Mutations in a minibinder against a PTS EIIB type-3 domain

The target is a PTS EIIB type-3 domain-containing protein from Bacillota.

Target sequence: MKAIILCSWGATSSSLAKNVNDEAKKQNIDLEVDAGSTIDFKKKANNYDVALLEPQIRHLKKEIEEIGEKHNVKIDLIDMQAFATFNGKKVLDQILNLFKK

Starting binder sequence: SAMRRFLERLLREVNEMEGLDDDAIIEEMVRVEKRAKRRIERTKNLPLKMRMIATLPVLIVFAKDAKSPKEAQREQKEFLENLLKEA

Predicted complex (target, then binder):
Amino acid sequence: MKAIILCSWGATSSSLAKNVNDEAKKQNIDLEVDAGSTIDFKKKANNYDVALLEPQIRHLKKEIEEIGEKHNVKIDLIDMQAFATFNGKKVLDQILNLFKK
Amino acid sequence: SAMRRFLERLLREVNEMEGLDDDAIIEEMVRVEKRAKRRIERTKNLPLKMRMIATLPVLIVFAKDAKSPKEAQREQKEFLENLLKEA
Repeated sequence: MKAIILCSWGATSSSLAKNVNDEAKKQNIDLEVDAGSTIDFKKKANNYDVALLEPQIRHLKKEIEEIGEKHNVKIDLIDMQAFATFNGKKVLDQILNLFKK
Repeated sequence: SAMRRFLERLLREVNEMEGLDDDAIIEEMVRVEKRAKRRIERTKNLPLKMRMIATLPVLIVFAKDAKSPKEAQREQKEFLENLLKEA
């Protein structure tokens, strides 16, 4: 399973993605989480099962959802409290719940 | 901790908006954001600075997306209170 955390710019998505990857390894879950731009996602949407948007780019949600529908990618906004606390475990749980749907 | 003190100051500033009219709340939210940005800029500890940076976008979401300034204040208060429970 592969997921991406979408940002427009910044180190916050990379740090959060690392925390999610570390938690997935601890739990022995087959998950790889990337951090990237919406431009990267548009080019590589086929590679992902789940994409989560950071709060700063929430206005792009409809556009990203349309792309996700075409490529079978589940889309959501990152839980705001998990984002603000860099909570890798909470974000991992969000990704897994989205994948089940 | 330094993160707890940052959050407590933000919460105190947001609580001081209670009872103000809508225009006054809007003006105070701009000042709170500006002060928070200055505190973040002065912060040298990178892990702490990153956590502070992550808090501000969420407060801005509430300020922009709420139906009214009073609702924005209430949402910001609840969010900060929840972060303090985790701190």

Every structure and outcome here comes from computed predictions, not from measurements.

If V32I, A54R and P57D are introduced into the starting binder, binding is predicted to improve greatly. On binder helix 3, Ala54 rests against target Phe83, Ala84 and Phe86. Arg54 keeps those contacts and adds hydrogen bonds to the backbone of target Thr12 and Phe83, plus a salt bridge to target Glu54. Binder Asp57 hydrogen bonds to target Gln56, which the proline only leans on. Position 32, on helix 2, makes no steady target contact before or after. The new polar bonds probably explain the gain, though no single mutation can be credited. This mutant becomes the baseline, the design on which further mutations are made and judged.

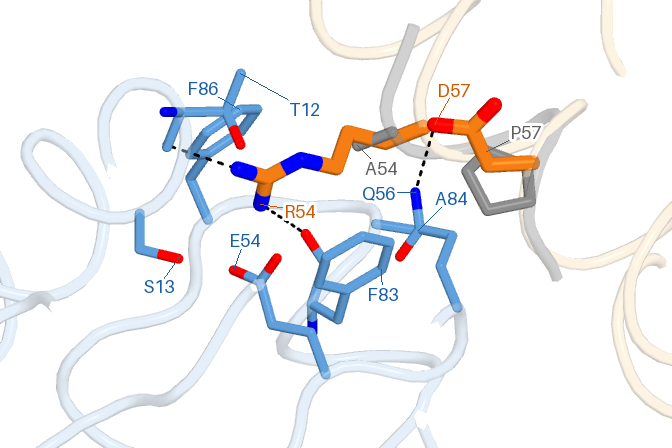
A54R and P57D near target Thr12, Glu54, Gln56 and Phe83, with old side chains in gray, new ones in orange and target residues in blue. The close-ups each come from a single predicted structure, whose polar contacts are dashed; a bond that most other predictions lack is treated as absent in the text.

The V61K, L83S mutant should bind the target far less avidly than the baseline. Binder Val61, on helix 3, sits against target Pro55, Gln56 and Arg58, and binder Leu83, on helix 4, meets target Gln81. The mutant cannot be placed reliably on the target, so its contacts are unknown. A lysine may be repelled by target Arg58, and serine offers much less packing surface than leucine. Neither mutation is kept.

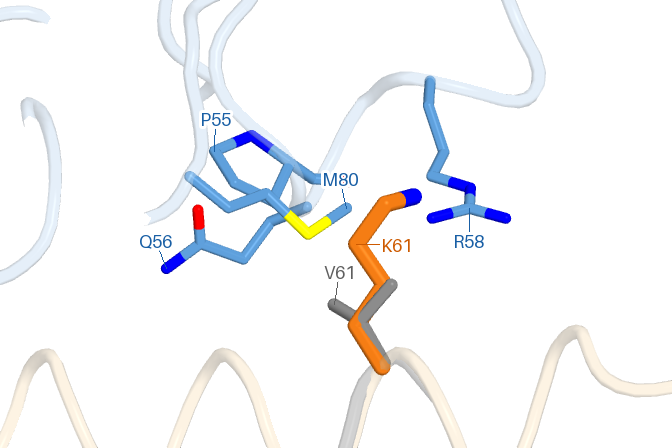
V61K, laid onto the baseline pose, with target Pro55, Gln56, Arg58 and Met80.

Under D57E, the predicted affinity hardly moves. Binder Asp57 hydrogen bonds to target Gln56, whereas the longer Glu57 only grazes target Gln56 and Phe83. This suggests that the hydrogen bond is dispensable, at least while the side chain stays acidic. The baseline retains Asp57.

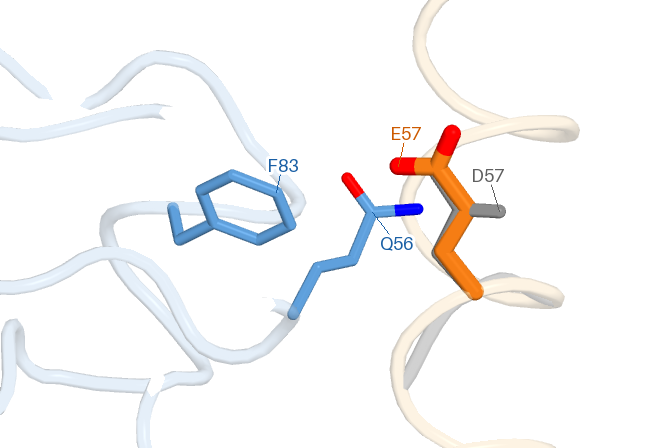
D57E beside target Gln56 and Phe83.

If M50I and D65N are introduced into helix 3, binding is expected to weaken sharply. Binder Ile50 keeps the methionine's contact with target Phe86 and adds target Thr12. Binder Asn65 still lies against target Arg58 but, being neutral, loses the salt bridge made by Asp65, and binder Val61 also loses touch with that arginine. The missing charge pair is the likelier cause, although a β-branched isoleucine may also suit the helix less well. Both mutations are dropped.

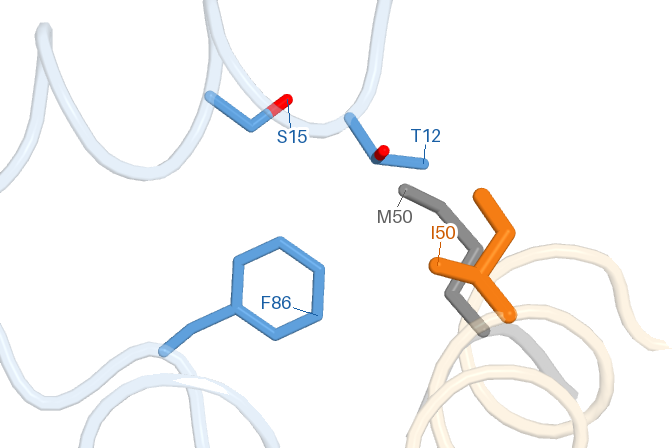
M50I with target Thr12, Ser15 and Phe86.

The D65E mutant should bind about as well as the baseline does. Like the aspartate, binder Glu65 lies against target Arg58 and forms a salt bridge with it. Elsewhere, binder Leu83 picks up a contact with target Ala84. Charge seems to matter more than length at position 65, perhaps because the flexible arginine can meet either acid. Asp65 stays.

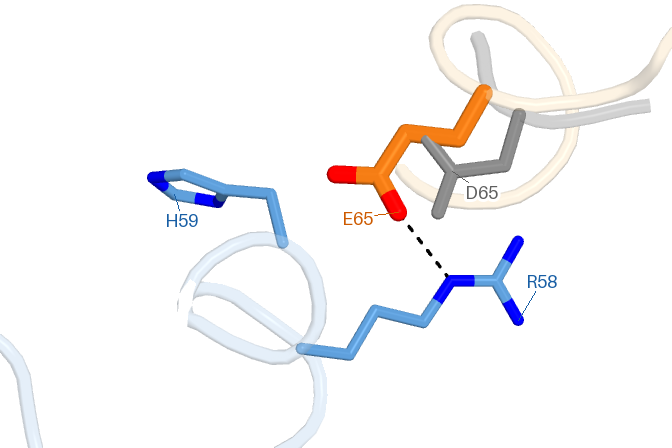
D65E next to target Arg58 and His59.

Under F79N, the computed affinity falls steeply. Binder Phe79, on helix 4, covers target Met80, Gln81 and Ala84, and with asparagine there the model finds no dependable binding arrangement. Since this is a single mutation, the loss belongs to position 79. A small polar amide probably cannot replace the ring's broad nonpolar surface, so the baseline keeps Phe79.

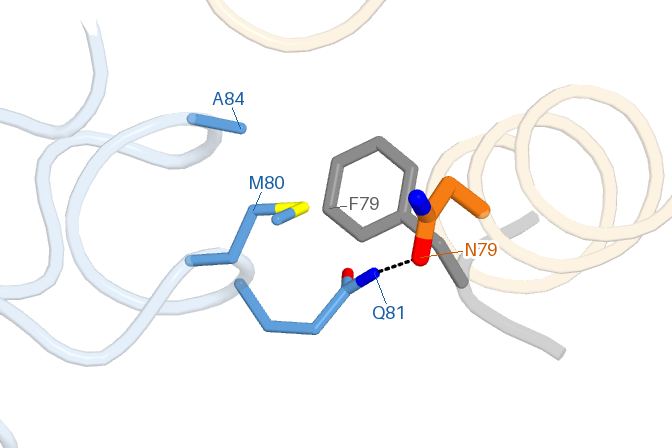
F79N with target Met80, Gln81 and Ala84.

If L83H is introduced, binding is predicted to weaken. Binder Leu83 touches target Gln81, while His83 meets target Thr85 instead. Binder Asn82 also loses its contact with target Gln81, although binder Phe79 gains a backbone hydrogen bond to that residue. Looser packing around the glutamine may outweigh the new bond. The mutation is not carried forward.

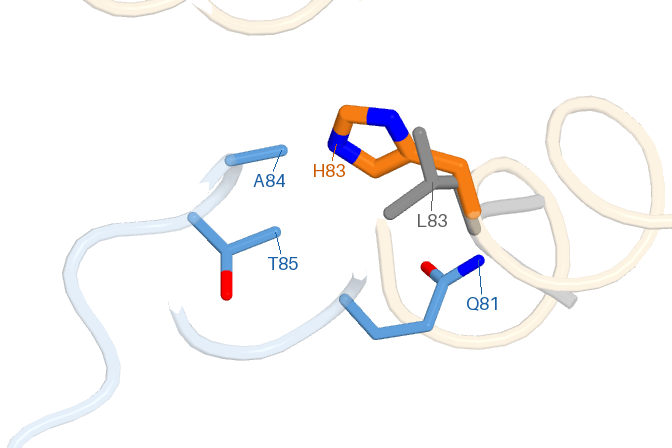
L83H near target Gln81, Ala84 and Thr85.

The R54D, N82E mutant should bind much less avidly than the baseline. It replaces binder Arg54, with its hydrogen bonds to the target backbone and its salt bridge, along with binder Asn82, which rests on target Gln81. No trustworthy complex emerges. An aspartate facing target Glu54 would plausibly turn attraction into repulsion, but its effect cannot be separated from that of N82E. The baseline is unchanged.

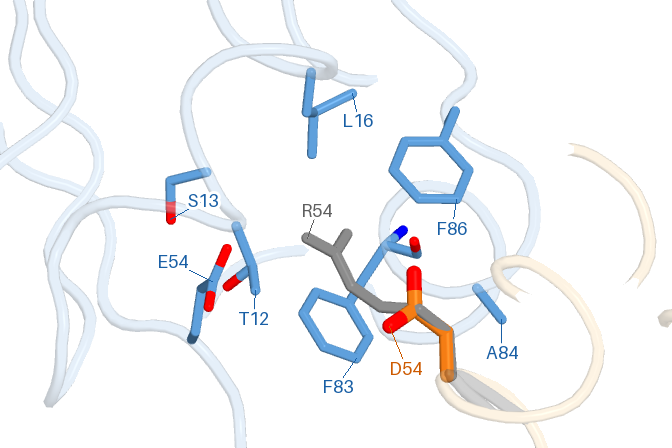
R54D, laid onto the baseline pose, with target Thr12, Glu54, Phe83 and Phe86.

Under F62R and F79M, the modelled affinity drops a long way. Binder Phe62, on helix 3, and Phe79, on helix 4, both press against target Met80 in the baseline, but the mutant's position on the target is uncertain. Putting a charge beside that methionine while removing both rings probably spoils a hydrophobic cluster, and might also disturb how the binder helices meet. Neither mutation is adopted.

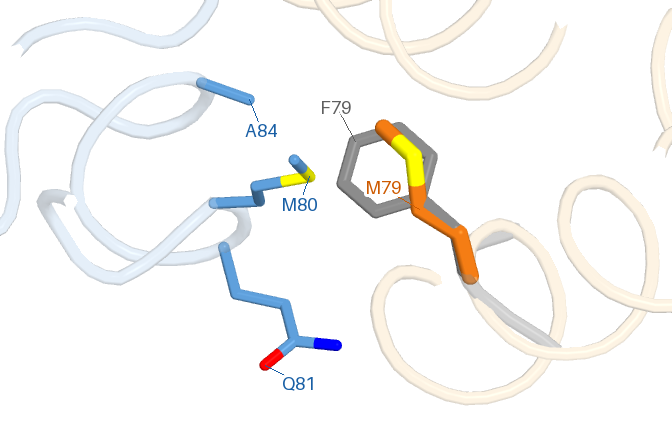
F79M, laid onto the baseline pose, with target Met80, Gln81 and Ala84.

If R51H is introduced into helix 3, binding is expected to weaken. Binder Arg51 lies against target Phe86, and His51 touches both that ring and target Thr85. Meanwhile binder Asn82 loses its contact with target Gln81. This exchange of contacts does not clearly explain the decline. The histidine is not kept.

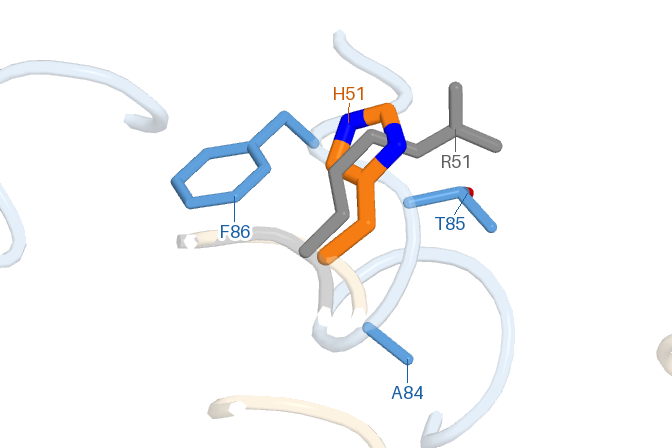
R51H with target Ala84, Thr85 and Phe86.

The R51M, F62L mutant should bind more avidly than the baseline. Binder Met51 reaches target Thr85 as well as the Phe86 that the arginine touches, and binder Leu62 preserves the contact with target Met80. Binder Glu86 gains a contact with target Gln81, while binder Phe79 loses one with target Ala84. Histidine at position 51 reaches the same residues as methionine and fares worse, so touching target Thr85 is not enough. A flexible nonpolar chain may suit this patch better, or the gain may come from Leu62. Both mutations enter the baseline.

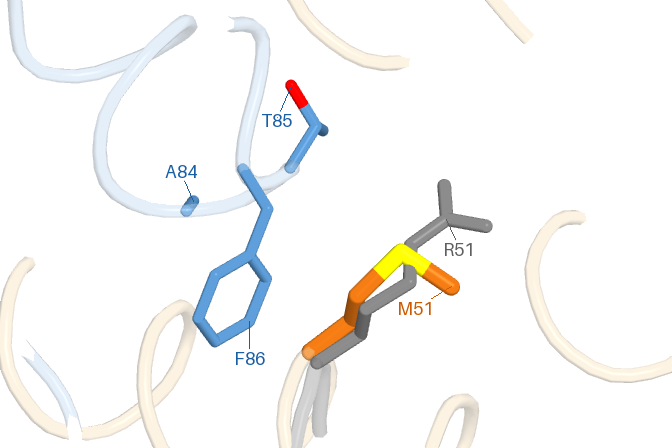
R51M with target Ala84, Thr85 and Phe86.

Under F79Y, the predicted affinity moves downward. Binder Tyr79 keeps the phenylalanine's contacts with target Met80 and Gln81 and adds a hydrogen bond to the backbone of that methionine, so the contacts alone do not explain the result. One possibility is that taking the hydroxyl out of water costs more than the bond returns. Phe79 remains.

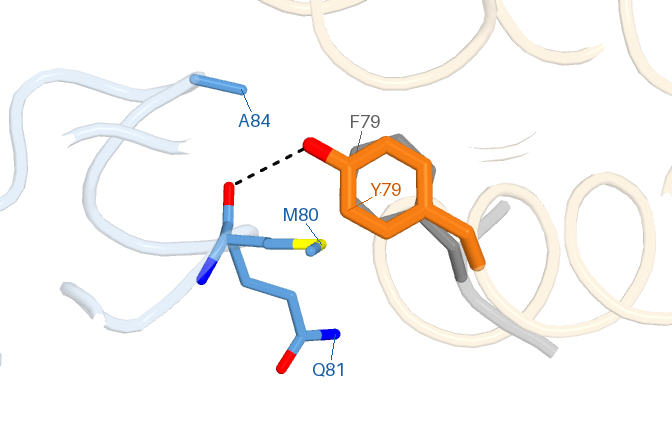
F79Y beside target Met80, Gln81 and Ala84.

If A2S, N45G and Q76M are introduced, binding is predicted to stay about the same. These binder positions lie in helix 1, a loop and helix 4, respectively. None holds a lasting contact with the target before or after mutation, which is consistent with the neutral result. They are not carried forward.

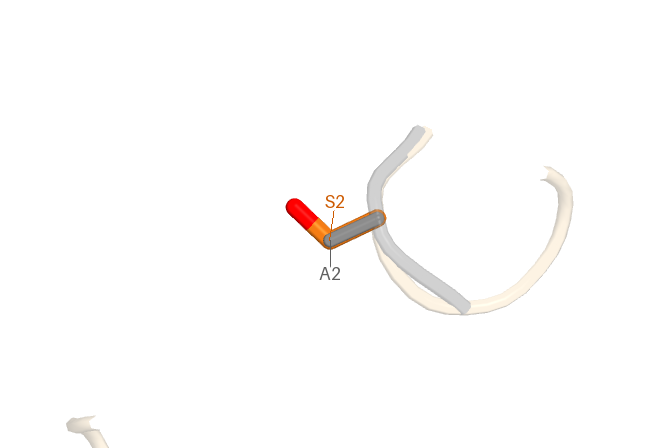
A2S on the binder, with no target residue close enough to be drawn.

The R54F, L62V, E86R mutant should bind far less avidly than the baseline. In the current baseline, binder Arg54 hydrogen bonds to target Thr12 and the Phe83 backbone, though it no longer shows the salt bridge to target Glu54. Binder Leu62 meets target Met80, and binder Glu86 touches target Gln81 and pairs with target Lys90. The mutant has no reliable placement. Phenylalanine cannot make the arginine's hydrogen bonds, valine has less reach than leucine, and Arg86 could repel the target lysine, so any of the three may contribute. All are discarded.

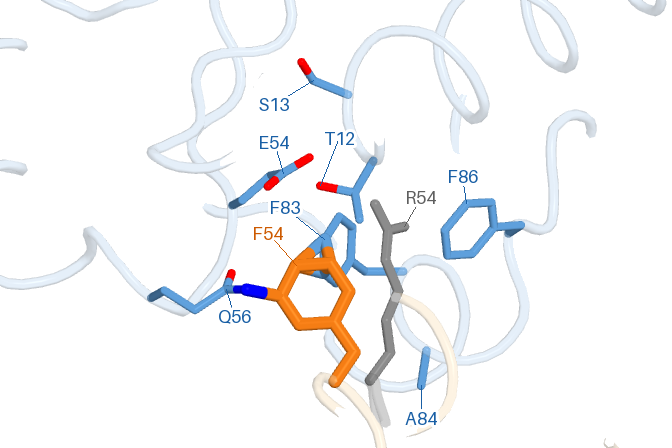
R54F among target Thr12, Glu54, Phe83 and Phe86.

Under R54Y and L83Q, the computed affinity moves sharply downward. The mutations replace binder Arg54, bonded to target Thr12 and Phe83, and binder Leu83, which now rests against target Gln81 and Ala84. The resulting complex is too uncertain to read contacts from. Tyrosine can donate a hydrogen bond, but its large rigid ring may hold the donor out of position, and glutamine makes a nonpolar contact site polar. The baseline stands.

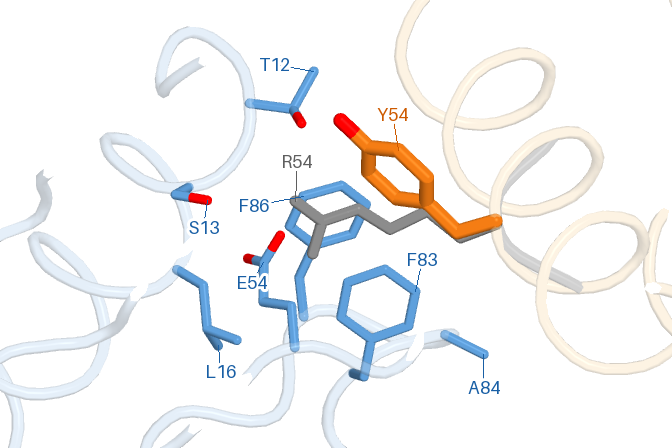
R54Y, laid onto the baseline pose, with target Thr12, Glu54, Phe83 and Phe86.

If R54V, D57K and E86Q are introduced, binding is expected to weaken greatly. Valine has no counterpart to the side-chain hydrogen bonds of binder Arg54, lysine reverses the charge next to target Gln56, and glutamine cannot form the salt bridge to target Lys90. The model does not settle on a bound arrangement, so the combined loss of polar interactions is only a likely explanation. None of the three is kept.

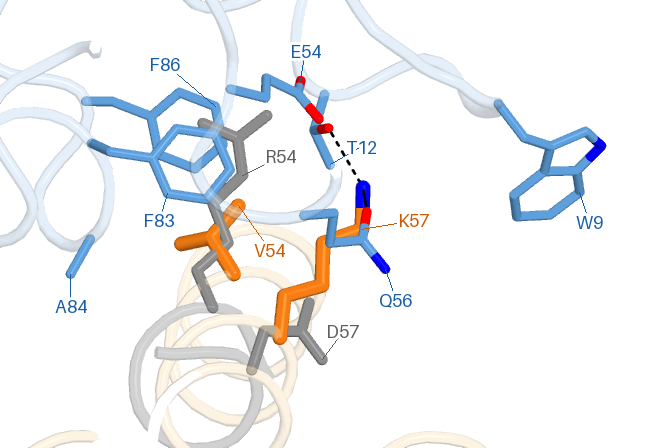
R54V and D57K with target Trp9, Thr12, Glu54, Gln56 and Phe83.

The R54H mutant should bind more avidly than the baseline. Like the arginine, binder His54 hydrogen bonds to target Thr12 and the backbone of target Phe83, and it nestles among target Thr12, Phe83, Ala84 and Phe86. The bond to the Thr12 backbone is lost. Nearby, binder Met50 gains a contact with target Ser15 and binder Asp57 settles against target Gln56, while binder Glu86 draws away from target Gln81. The compact imidazole may supply enough hydrogen bonding while letting its neighbours sit closer. His54 joins the baseline.

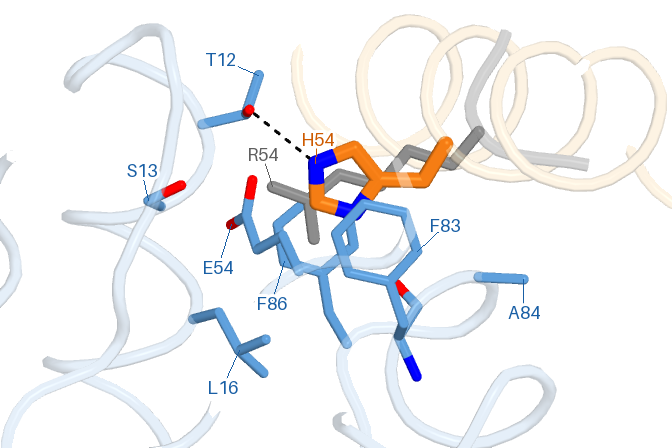
R54H among target Thr12, Phe83, Ala84 and Phe86.

Under M51Q and H54I, the modelled affinity falls heavily. In the baseline, binder Met51 lies across target Thr85 and Phe86, and binder His54 bonds to target Thr12 and Phe83. The mutant yields no credible complex. Isoleucine's side chain cannot hydrogen bond, and glutamine brings a polar amide to the target's Phe86 ring, so either or both may be responsible. Both are dropped.

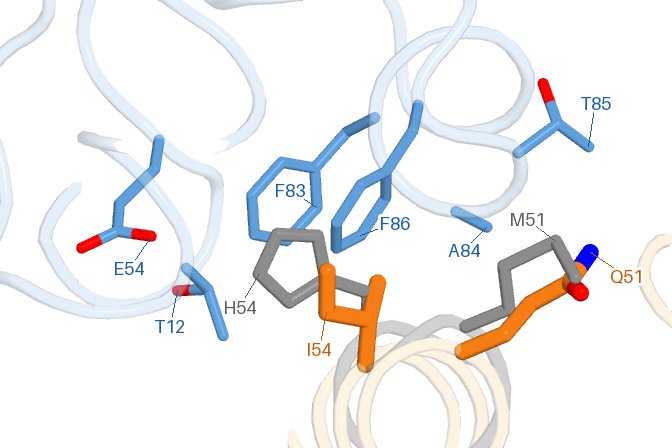
H54I and M51Q with target Thr12, Phe83, Thr85 and Phe86.

If D57L, L83K and E86Q are introduced, binding is predicted to weaken greatly. Binder Asp57 hydrogen bonds to target Gln56, binder Leu83 contacts target Gln81 and Ala84, and binder Glu86 by now only brushes target Gln81 and Lys90. Where the mutant sits is unclear. Making position 57 nonpolar and position 83 charged seems more likely to matter than altering the marginal Glu86, but the effects are not separated. The baseline is retained.

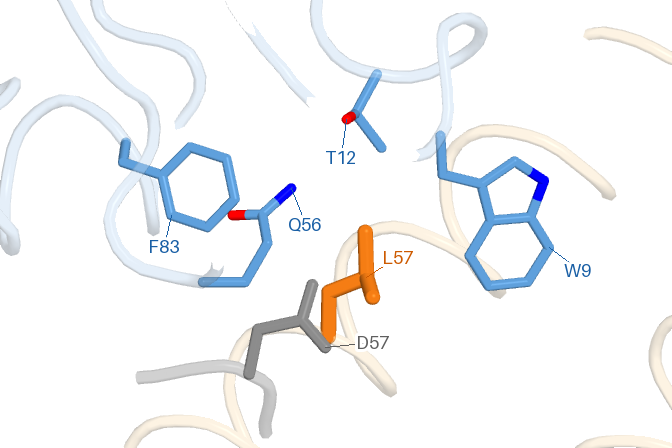
D57L near target Trp9, Thr12, Gln56 and Phe83.

The best design overall is the baseline reached with R54H. Relative to the start it carries V32I, R51M, A54H, P57D and F62L. Its interface is modelled with confidence, and it is predicted to bind far better than the starting binder.

Final binder sequence: SAMRRFLERLLREVNEMEGLDDDAIIEEMVRIEKRAKRRIERTKNLPLKMMMIHTLDVLIVLAKDAKSPKEAQREQKEFLENLLKEA

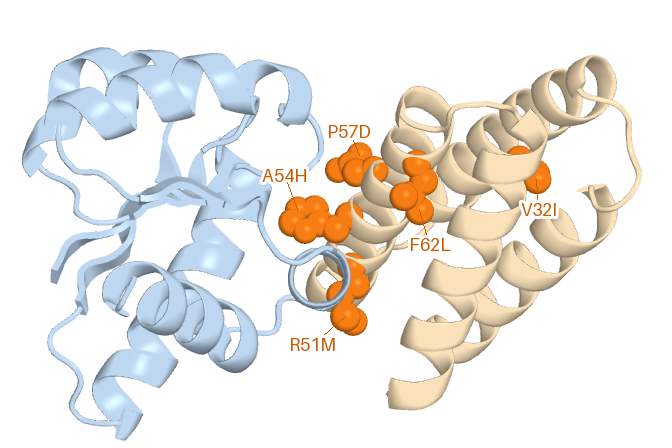
The whole final complex, with the target in pale blue, the binder in pale orange and side chains that differ from the start as orange spheres.

The predictions favor a binder that meets this target mainly through helix 3, supported by helix 4. At binder position 54 they favor a side chain that can hydrogen bond to target Thr12 and the Phe83 backbone while fitting against target Phe83, Ala84 and Phe86. Histidine does best, followed by arginine. Aspartate and glutamate serve about equally at binder position 57, beside target Gln56, and at position 65, where either forms a salt bridge with target Arg58.

Around these polar sites, the predictions favor nonpolar side chains. Binder Met50 and Met51 lie against target Phe86, binder Val58, Leu62 and Phe79 gather around target Met80, binder Val61 meets target Pro55 and Arg58, and binder Leu83 covers target Gln81 and Ala84. The evidence is clearest for Phe79, while the role of Val58 rests on its contacts alone.

Single mutants argue for avoiding asparagine or tyrosine at binder position 79 and histidine at 51 or 83. Combined mutants argue, less directly, against acidic, aliphatic or large aromatic residues at 54, against losing the acid at 57 or 65, against positive charge at 61 or 62, and against polar or charged residues at 83. An extra contact or hydrogen bond does not by itself mean better predicted binding.